The target is a two-component system response regulator from Spirochaetota, possibly a single domain of it: MIRGLIVDDAAIMRLRLREILEPRYEIVAEAGDGNEAIEMYDRYKPDFITLDISMPNTNGMEALEILMQRTPPPRIIIVSAVGQQRLVIKALQGGAKDFVIKPFESPRVLKAVERVMSNGTNPG

The starting antibody Fv, with its heavy and light chains each numbered sequentially, is: VH: QVQLVQSGAEVQKPGASVKVSCKASGYTFTDLLVNWVRQATGQGLEWMGWMYAKNGPTGYAQKFQGRVTLTRNTSISTAYMELTSLRSEDTAVYYCATQIVTKDDVEYSFGYWGQGTLVTVSS VL: DIQLTQSPSSLSASVGDSVTITCRASQGISNDLAWYQQRPGKVPEVLIYAASSLQSGVPSRFSGSGSGTDFTLTISSLQPEDVATYYCQKEDDWPLTFGQGTRLEIK

The two are predicted to dock like this:
Amino acid sequence: MIRGLIVDDAAIMRLRLREILEPRYEIVAEAGDGNEAIEMYDRYKPDFITLDISMPNTNGMEALEILMQRTPPPRIIIVSAVGQQRLVIKALQGGAKDFVIKPFESPRVLKAVERVMSNGTNPG
Amino acid sequence: QVQLVQSGAEVQKPGASVKVSCKASGYTFTDLLVNWVRQATGQGLEWMGWMYAKNGPTGYAQKFQGRVTLTRNTSISTAYMELTSLRSEDTAVYYCATQIVTKDDVEYSFGYWGQGTLVTVSS
Amino acid sequence: DIQLTQSPSSLSASVGDSVTITCRASQGISNDLAWYQQRPGKVPEVLIYAASSLQSGVPSRFSGSGSGTDFTLTISSLQPEDVATYYCQKEDDWPLTFGQGTRLEIK
């Protein structure tokens, strides 16, 4: 029913996110970098995106900027590493709706998607 | 010049919950990263967590994970801290304090503080 | 989580003295450390950020130094209004932990 896109350059991370999310959500595509993420978004029009900004080679912040120019902009959850608090805040300022920090746990990921899909109009 | 005005003192029994409000003025509320800090009588400052007012994401200190919830209502420029399953060691003054998020930066330190809200937990 | 330990826990000094308070982080935090002053009955106020940058409006008798794990707040020419508890805070990443505090009295 609700359709997701997973963006991370590490196949093991994409697999873990898929395992967490697939019991409740349809994962319609995966992407290994920001350029592929934009292509997959435009092709599949997912309801939400998990977007890794923790790896220097993902160009995830550029992808965020580009995706947020779409009408309507997609619902994006940032995936980040420890030590990146300022980058996380900048992504949220730029329109991302929530974030999770690696290593992540299933309940936190599921809560982030649930919150983002409810439009944040009611505190979760 | 952010001003933060907190709700009044609370007295609660063990096992109850408390919700403290923090109304901001003098700045754009959605540019505030609101932190909550508590201080037991005669004790030090203890960071509890943060909430970004623009879109509501939060982070909590491990000690409070599962008992604290930080929320906001942007239409009235107000942040909230709810603490559940209260016990006597939760007796403290609770502060809201801000960092400002600008286009280019996030302030390093807590530049503006509310006046504090005393929460007393006693049987 | 990174712990901050302040020394001393309390001190007493005379007006005009120079005093030094230290803060030690359990792991390196670069220069991401702030110092706060809390006067009796008042809310905390930032004095120093980024280890050594003086907050606007703070008297120049306050100074901060250090990087990595060892940080120092110095108050030169102590004044009566400097009676307070002083806290360091790490600001590198969450959690934004405070030190346990140092209580300064004037005798």
């Amino acid at each position: 029913m609700i359709r997701g896109l997973i963006v991370d350059d590490a196949a093991i991370m994409r697999l873990r996110l898929r395992e967490i999310l697939e019991p409740r959500y349809e994962i319609v595509a995966e992407a290994g970098d920001g350029n592929e993420a934009i292509e997959m978004y435009d092709r599949y029009k997912p309801d939400f995106i998990t977007l890794d900004i923790s790896m220097p080679n993902t160009n995830g912040m550029e992808a965020l900027e580009i995706l947020m120019q779409r009408t309507p902009p997609p619902r994006i959850i940032i995936v980040s590493a420890v030590g990146q608090q300022r980058l996380v805040i900048k992504a949220l300022q730029g329109g991302a709706k929530d974030f999770v920090i690696k290593p992540f746990e299933s309940p936190r990921v599921l809560k982030a998607v649930e919150r983002v899909m409810s439009n944040g109009t009611n505190p979760g | 010049q952010v001003q933060l005005v907190q709700s009044g003192a609370e007295v609660q029994k063990p096992g109850a919950s408390v919700k403290v409000s923090c109304k901001a003025s003098g700045y754009t509320f959605t540019d505030l990263l609101v932190n909550w800090v508590r201080q037991a009588t005669g004790q030090g400052l203890e960071w509890m967590g943060w909430m970004y007012a623009k879109n509501g994401p939060t982070g909590y200190a491990q000690k409070f994970q599962g008992r604290v919830t930080l929320t906001r209502n942007t239409s009235i420029s107000t942040a909230y801290m709810e603490l559940t399953s209260l016990r006597s060691e939760d007796t403290a003054v609770y502060y809201c304090a801000t960092q400002i998020v600008t286009k280019d930066d996030v302030e390093y330190s807590f530049g503006y503080w509310g006046q504090g809200t005393l929460v007393t937990v006693s049987s | 989580d990174i712990q901050l330990t302040q020394s001393p826990s309390s001190l007493s000094a005379s007006v005009g003295d120079s005093v030094t308070i230290t803060c030690r982080a359990s792991q390196g935090i670069s220069n991401d450390l702030a110092w706060y002053q809390q006067r009796p009955g008042k809310v905390p106020e930032v004095l120093i950020y980024a280890a050594s940058s003086l907050q606007s409006g703070v008297p120049s008798r306050f100074s901060g130094s250090g990087s990595g794990t060892d940080f120092t707040l110095t108050i030169s020419s102590l004044q009566p209004e400097d009676v307070a508890t002083y806290y360091c805070q790490k600001e590198d990443d969450w959690p934004l932990t405070f030190g346990q505090g140092t209580r300064l009295e004037i005798k």

Every structure and binding outcome here comes from computation rather than experiment.

What happens with the replacements heavy Thr102 to Val, light Asp92 to Gly and light Asp93 to Glu? Thr102's backbone hydrogen-bonds to target Gln93, Asp92 grazes target Gln85, and Asp93 packs against target Gly83 and bonds to its backbone.

Predicted binding is about unchanged, so the start remains the current lead. Val102 loses its bond, but Gly92 bonds backbone to backbone with Gln85 and the longer Glu93 bonds to target Gln84. Gains and losses may cancel.

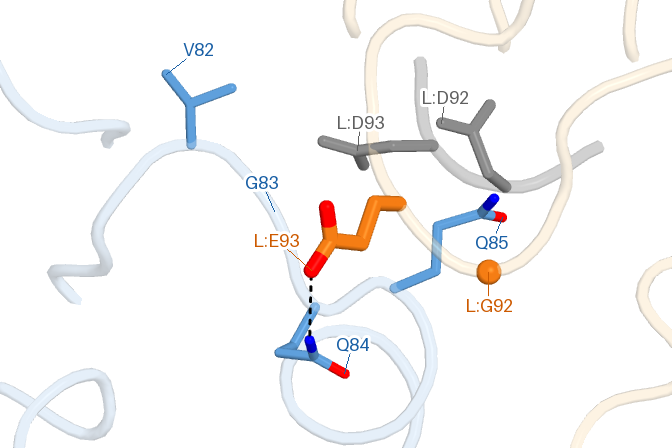
Light Asp92 to Gly and Asp93 to Glu near target Gly83, Gln84 and Gln85, with old side chains gray, new ones orange and target residues blue. Here and below, any dashes link polar atoms that lie close in one sampled model; the text counts only contacts that most of the models share.

How does a design with heavy Leu33 to Ile and light Asp93 to Phe fare? The old residues rest on target Ile89 and Gly83, respectively.

Affinity is expected to stay level, and neither replacement is kept. Ile33 preserves the nonpolar contact, while Phe93 covers target Val82 and Gly83. Packing apparently can substitute for the aspartate's hydrogen bond.

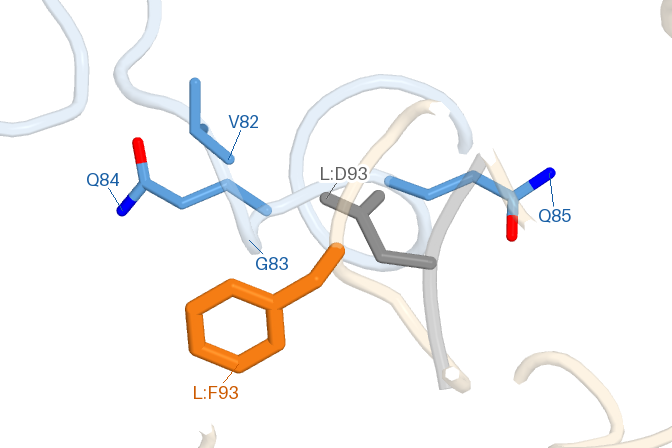
Light Asp93 to Phe beside target Val82 and Gly83.

What about heavy Val101 to Trp with heavy Lys103 to Asn? Val101 packs against target Ile89, and Lys103 brushes target Gln93.

This design is expected to be a much weaker binder and is dropped. It has no reliable modelled pose. Tryptophan may be too bulky for the valine's place, though the two replacements cannot be separated.

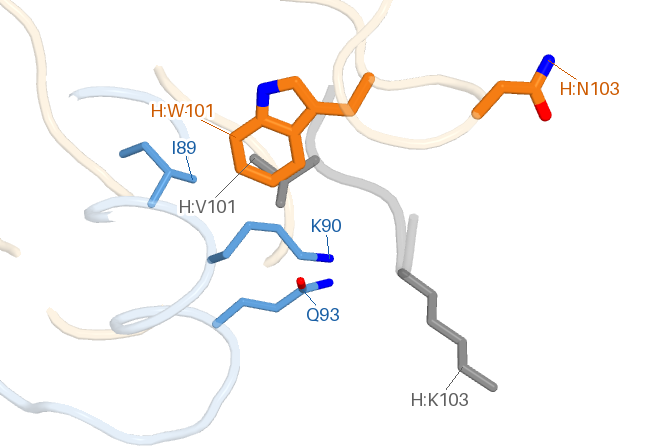
Heavy Val101 to Trp and Lys103 to Asn, laid onto the earlier pose near target Ile89, Lys90 and Gln93.

What follows from heavy Leu33 to Phe and heavy Val106 to Leu? Both original side chains lie against target Ile89.

The pair is predicted to weaken binding, leaving the current lead in place. The pose shifts: Phe33 spreads across target Ile89, Leu92 and Gln93, while Leu106 and heavy Trp50 lose their packing on Ile89. Larger side chains may disturb the fit around this helix.

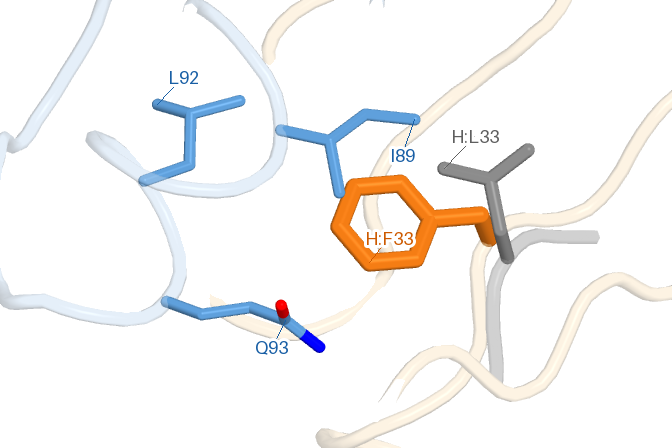
Heavy Leu33 to Phe against target Ile89, Leu92 and Gln93.

How do heavy Gly56 to Gln and heavy Val106 to Glu compare? Gly56 has no steady partner, while Val106 meets target Ile89.

The prediction is roughly a tie, so the current lead stays. Gln56's backbone bonds to target Arg115, Glu106 forms a salt bridge with target Lys90, and heavy Tyr108 now packs on Ile89. These gains may be offset by losses, including heavy Thr102's bond to target Gln93.

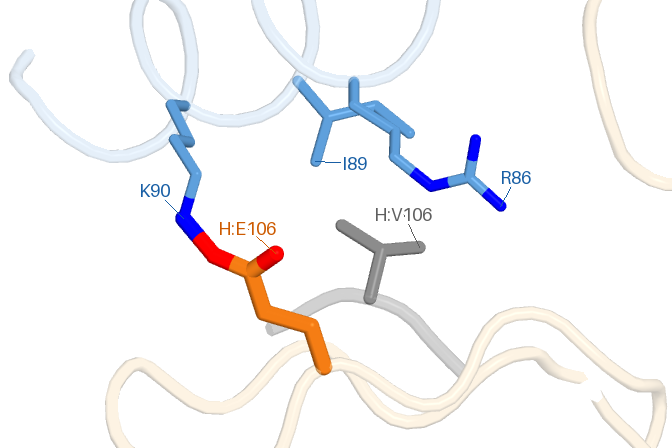
Heavy Val106 to Glu near target Arg86, Ile89 and Lys90.

What is the effect of heavy Asp105 to Leu, heavy Glu107 to Arg and light Asp93 to Asn? Both heavy residues skim target Arg86, Asp105 also skims target Lys90, and Asp93 bonds to target Gly83.

The replacements are predicted to destabilize the complex severely and are discarded. No dependable pose emerges. Removing acids and adding an arginine near a positively charged patch plausibly creates repulsion.

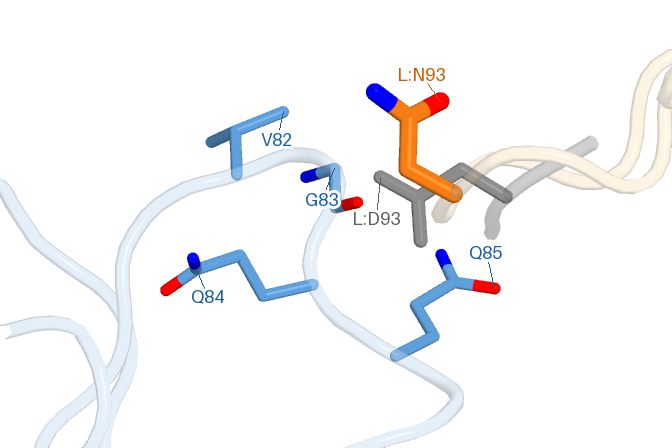
Light Asp93 to Asn beside target Gly83 and Gln84.

Where does a design with heavy Thr58 to Leu, Lys103 to Tyr and Val106 to Ile land? Thr58 and Lys103 lightly touch target Phe99 and Gln93, respectively, and Val106 packs on target Ile89.

It comes out far behind in the prediction and is set aside. The antibody cannot be placed with confidence. Added bulk could be responsible, but there are no contacts to confirm it.

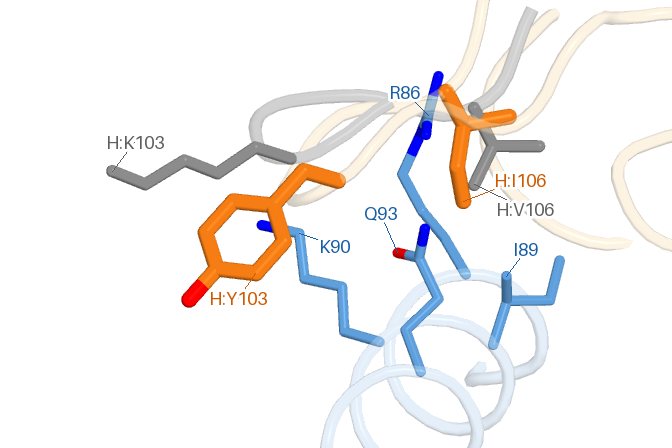
Heavy Val106 to Ile and Lys103 to Tyr near target Ile89, Lys90 and Gln93.

What do heavy Pro57 to Asn and light Asp93 to Gly do? Pro57 sits against target Leu92 and Phe99, and Asp93 against target Gly83.

Together they are expected to reduce affinity sharply, so neither is kept. The pose becomes uncertain. Asparagine probably suits the hydrophobic patch poorly, and both replacements could loosen their loops.

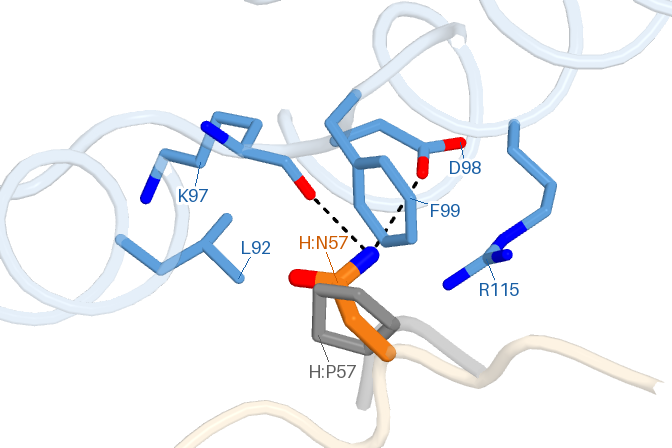
Heavy Pro57 to Asn near target Leu92, Phe99 and Arg115.

How does the complex respond to heavy Lys54 to Gly, Asn55 to Ser and Asp105 to His? Lys54 bonds to the backbone of target Gln93. Asn55 grazes target Leu92, Ala96 and Arg115, and Asp105 grazes target Arg86 and Lys90.

A weaker binder is expected, and the current lead holds. In a shifted pose, Ser55's backbone bonds to Arg115, but Gly54 and His105 have no steady partners. Losing the lysine's bond and an acid near basic residues may outweigh that gain.

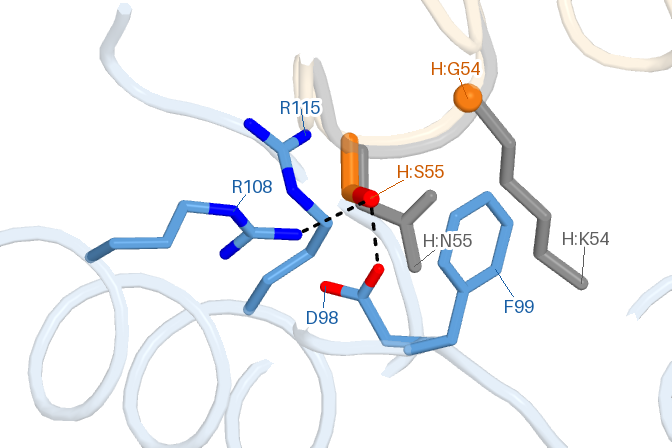
Heavy Asn55 to Ser and Lys54 to Gly near target Phe99 and Arg115, with the old binder laid onto the new pose.

What comes of heavy Trp50 to Phe, Val101 to Tyr and Asp104 to Asn? Trp50 spans target Ile89 and Phe99, Val101 packs on Ile89, and Asp104 brushes target Lys90.

This design comes out behind in the prediction and is not retained. Phe50 keeps only Phe99, and Asn104 has no steady contact. Tyr101 reaches target Ile89 and Gln93, but heavy Thr102's bond and heavy Val106's packing disappear. The smaller ring may cover too little while the tyrosine crowds its loop.

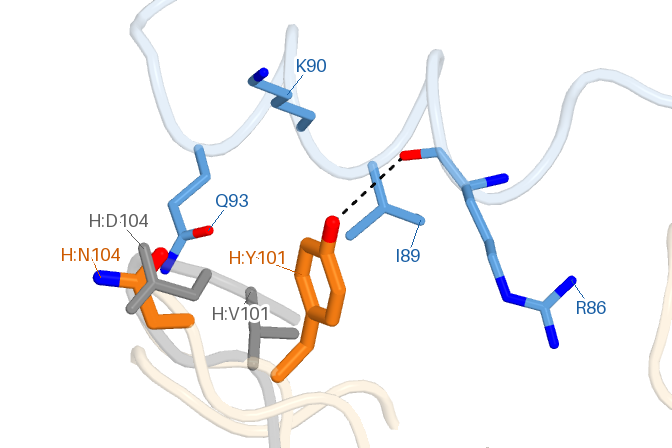
Heavy Val101 to Tyr and Asp104 to Asn near target Ile89, Lys90 and Gln93.

What results from heavy Thr58 to Ala, heavy Lys103 to Asp and light Asp93 to Glu? The heavy residues graze target Phe99 and Gln93, respectively, and Asp93 bonds to target Gly83.

These replacements are predicted to strengthen binding, and the design becomes the current lead. Ala58 and Asp103 keep the same faint contacts, and Glu93 only skims target Val82, Gly83 and Gln84, so their contacts do not explain the gain. Extra negative charge may suit this basic surface, but no replacement can be credited alone.

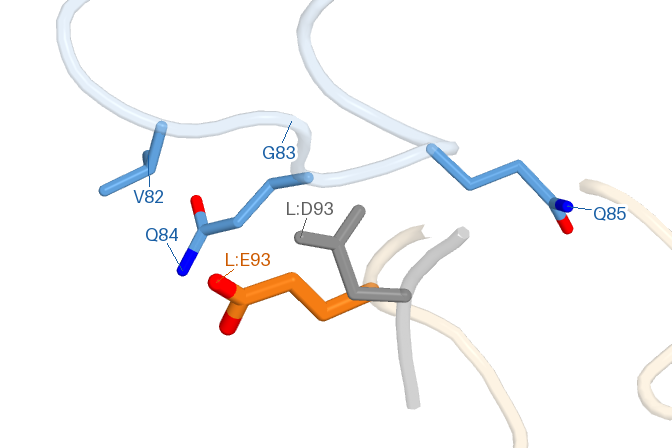
Light Asp93 to Glu beside target Val82, Gly83 and Gln84.

What if heavy Gln99 to Asp, heavy Val106 to Ile and light Asp92 to Thr are added? In the current lead, Gln99 hydrogen-bonds to target Gln85, and Val106 packs on target Arg86 and Ile89. Asp92 has a backbone bond with Gln85 and a salt bridge with Arg86.

Expected affinity falls steeply, and all three are dropped. No trustworthy pose is found. Threonine cannot form the salt bridge, and the shorter Asp99 may not reach Gln85. Ile106 also appeared in an earlier design that fell far behind, though it is never tried alone.

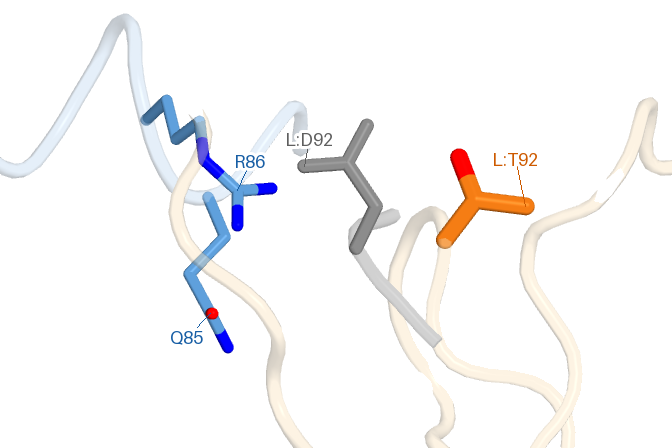
Light Asp92 to Thr, laid onto the earlier pose beside target Gln85 and Arg86.

How do light Glu91 to Leu and light Trp94 to Phe perform? Glu91 has no steady target contact. Trp94 packs on target Gly83, Gln85 and Val88, and its backbone bonds to Gly83.

The pair is predicted to stabilize the complex, making this design the current lead. Phe94 keeps the Gly83 contacts, and heavy Trp50 takes over Gln85 and Val88, although heavy Val101 leaves target Ile89. The smaller ring may make room for Trp50. Leu91 has no steady target contact either, so any contribution is probably indirect.

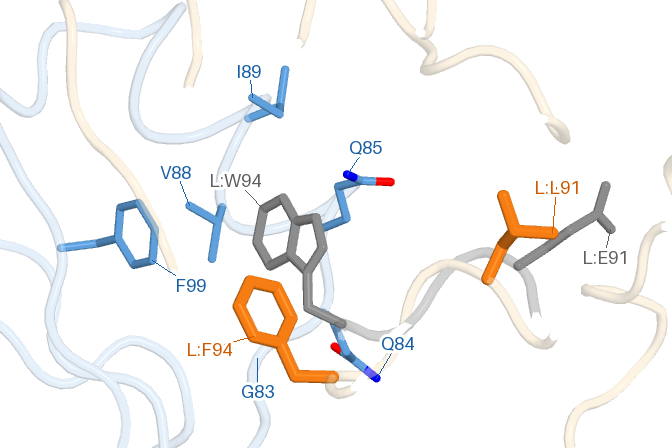
Light Trp94 to Phe and Glu91 to Leu near target Gly83, Gln85 and Val88.

What changes with heavy Gly56 to Pro, light Asp32 to Ala and light Leu96 to Asp? Gly56's backbone bonds to target Asn122, Asp32 forms a salt bridge with target Arg86, and Leu96 grazes target Gln85.

The design is expected to be a far weaker binder, so the current lead stands. The pose shifts, and both the Asn122 bond and the salt bridge vanish. Asp96 bonds to Gln85, but heavy Leu33 and Trp50 stop packing there. Proline's restricted backbone and the lost charge pairing are both plausible causes.

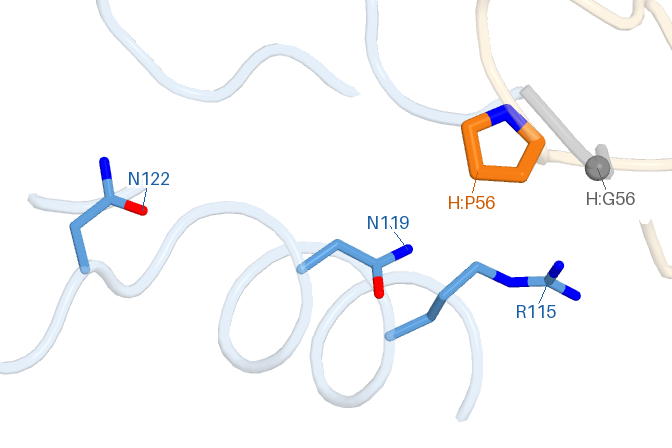
Heavy Gly56 to Pro near target Arg115, Asn119 and Asn122.

The best design overall carries heavy Thr58 to Ala and Lys103 to Asp, with light Glu91 to Leu, Asp93 to Glu and Trp94 to Phe. It has a confidently modelled interface and is predicted to bind far better than the start: VH: QVQLVQSGAEVQKPGASVKVSCKASGYTFTDLLVNWVRQATGQGLEWMGWMYAKNGPAGYAQKFQGRVTLTRNTSISTAYMELTSLRSEDTAVYYCATQIVTDDDVEYSFGYWGQGTLVTVSS VL: DIQLTQSPSSLSASVGDSVTITCRASQGISNDLAWYQQRPGKVPEVLIYAASSLQSGVPSRFSGSGSGTDFTLTISSLQPEDVATYYCQKLDEFPLTFGQGTRLEIK

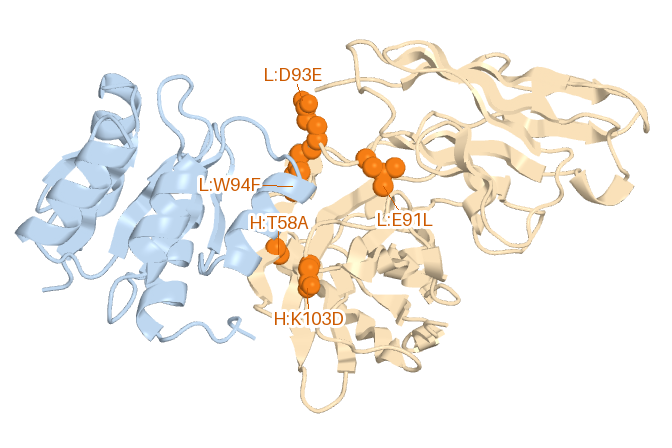
The final complex, with the target pale blue, the binder pale orange and side chains that differ from the start as orange spheres.

The predictions favor close nonpolar packing over target Val88, Ile89, Leu92 and Phe99. This comes from a medium aliphatic side chain at heavy 33, aromatics at heavy 50 and 52, proline at heavy 57 and a compact valine at heavy 106. They also favor acids at light 32 and 92 facing target Arg86, heavy Gln99 bonding to target Gln85, and phenylalanine at light 94 beside target Gly83. Backbone bonds from heavy 55, 56 and 102 reach target Arg115, Asn122 and Gln93, respectively.

Designs fare worse in the predictions when they put large aromatics at heavy 33 or 101, put Leu or Ile at heavy 106, lose heavy Pro57, or strip acids from around target Arg86 and Lys90. Because replacements always come in groups, these are patterns to avoid rather than isolated effects.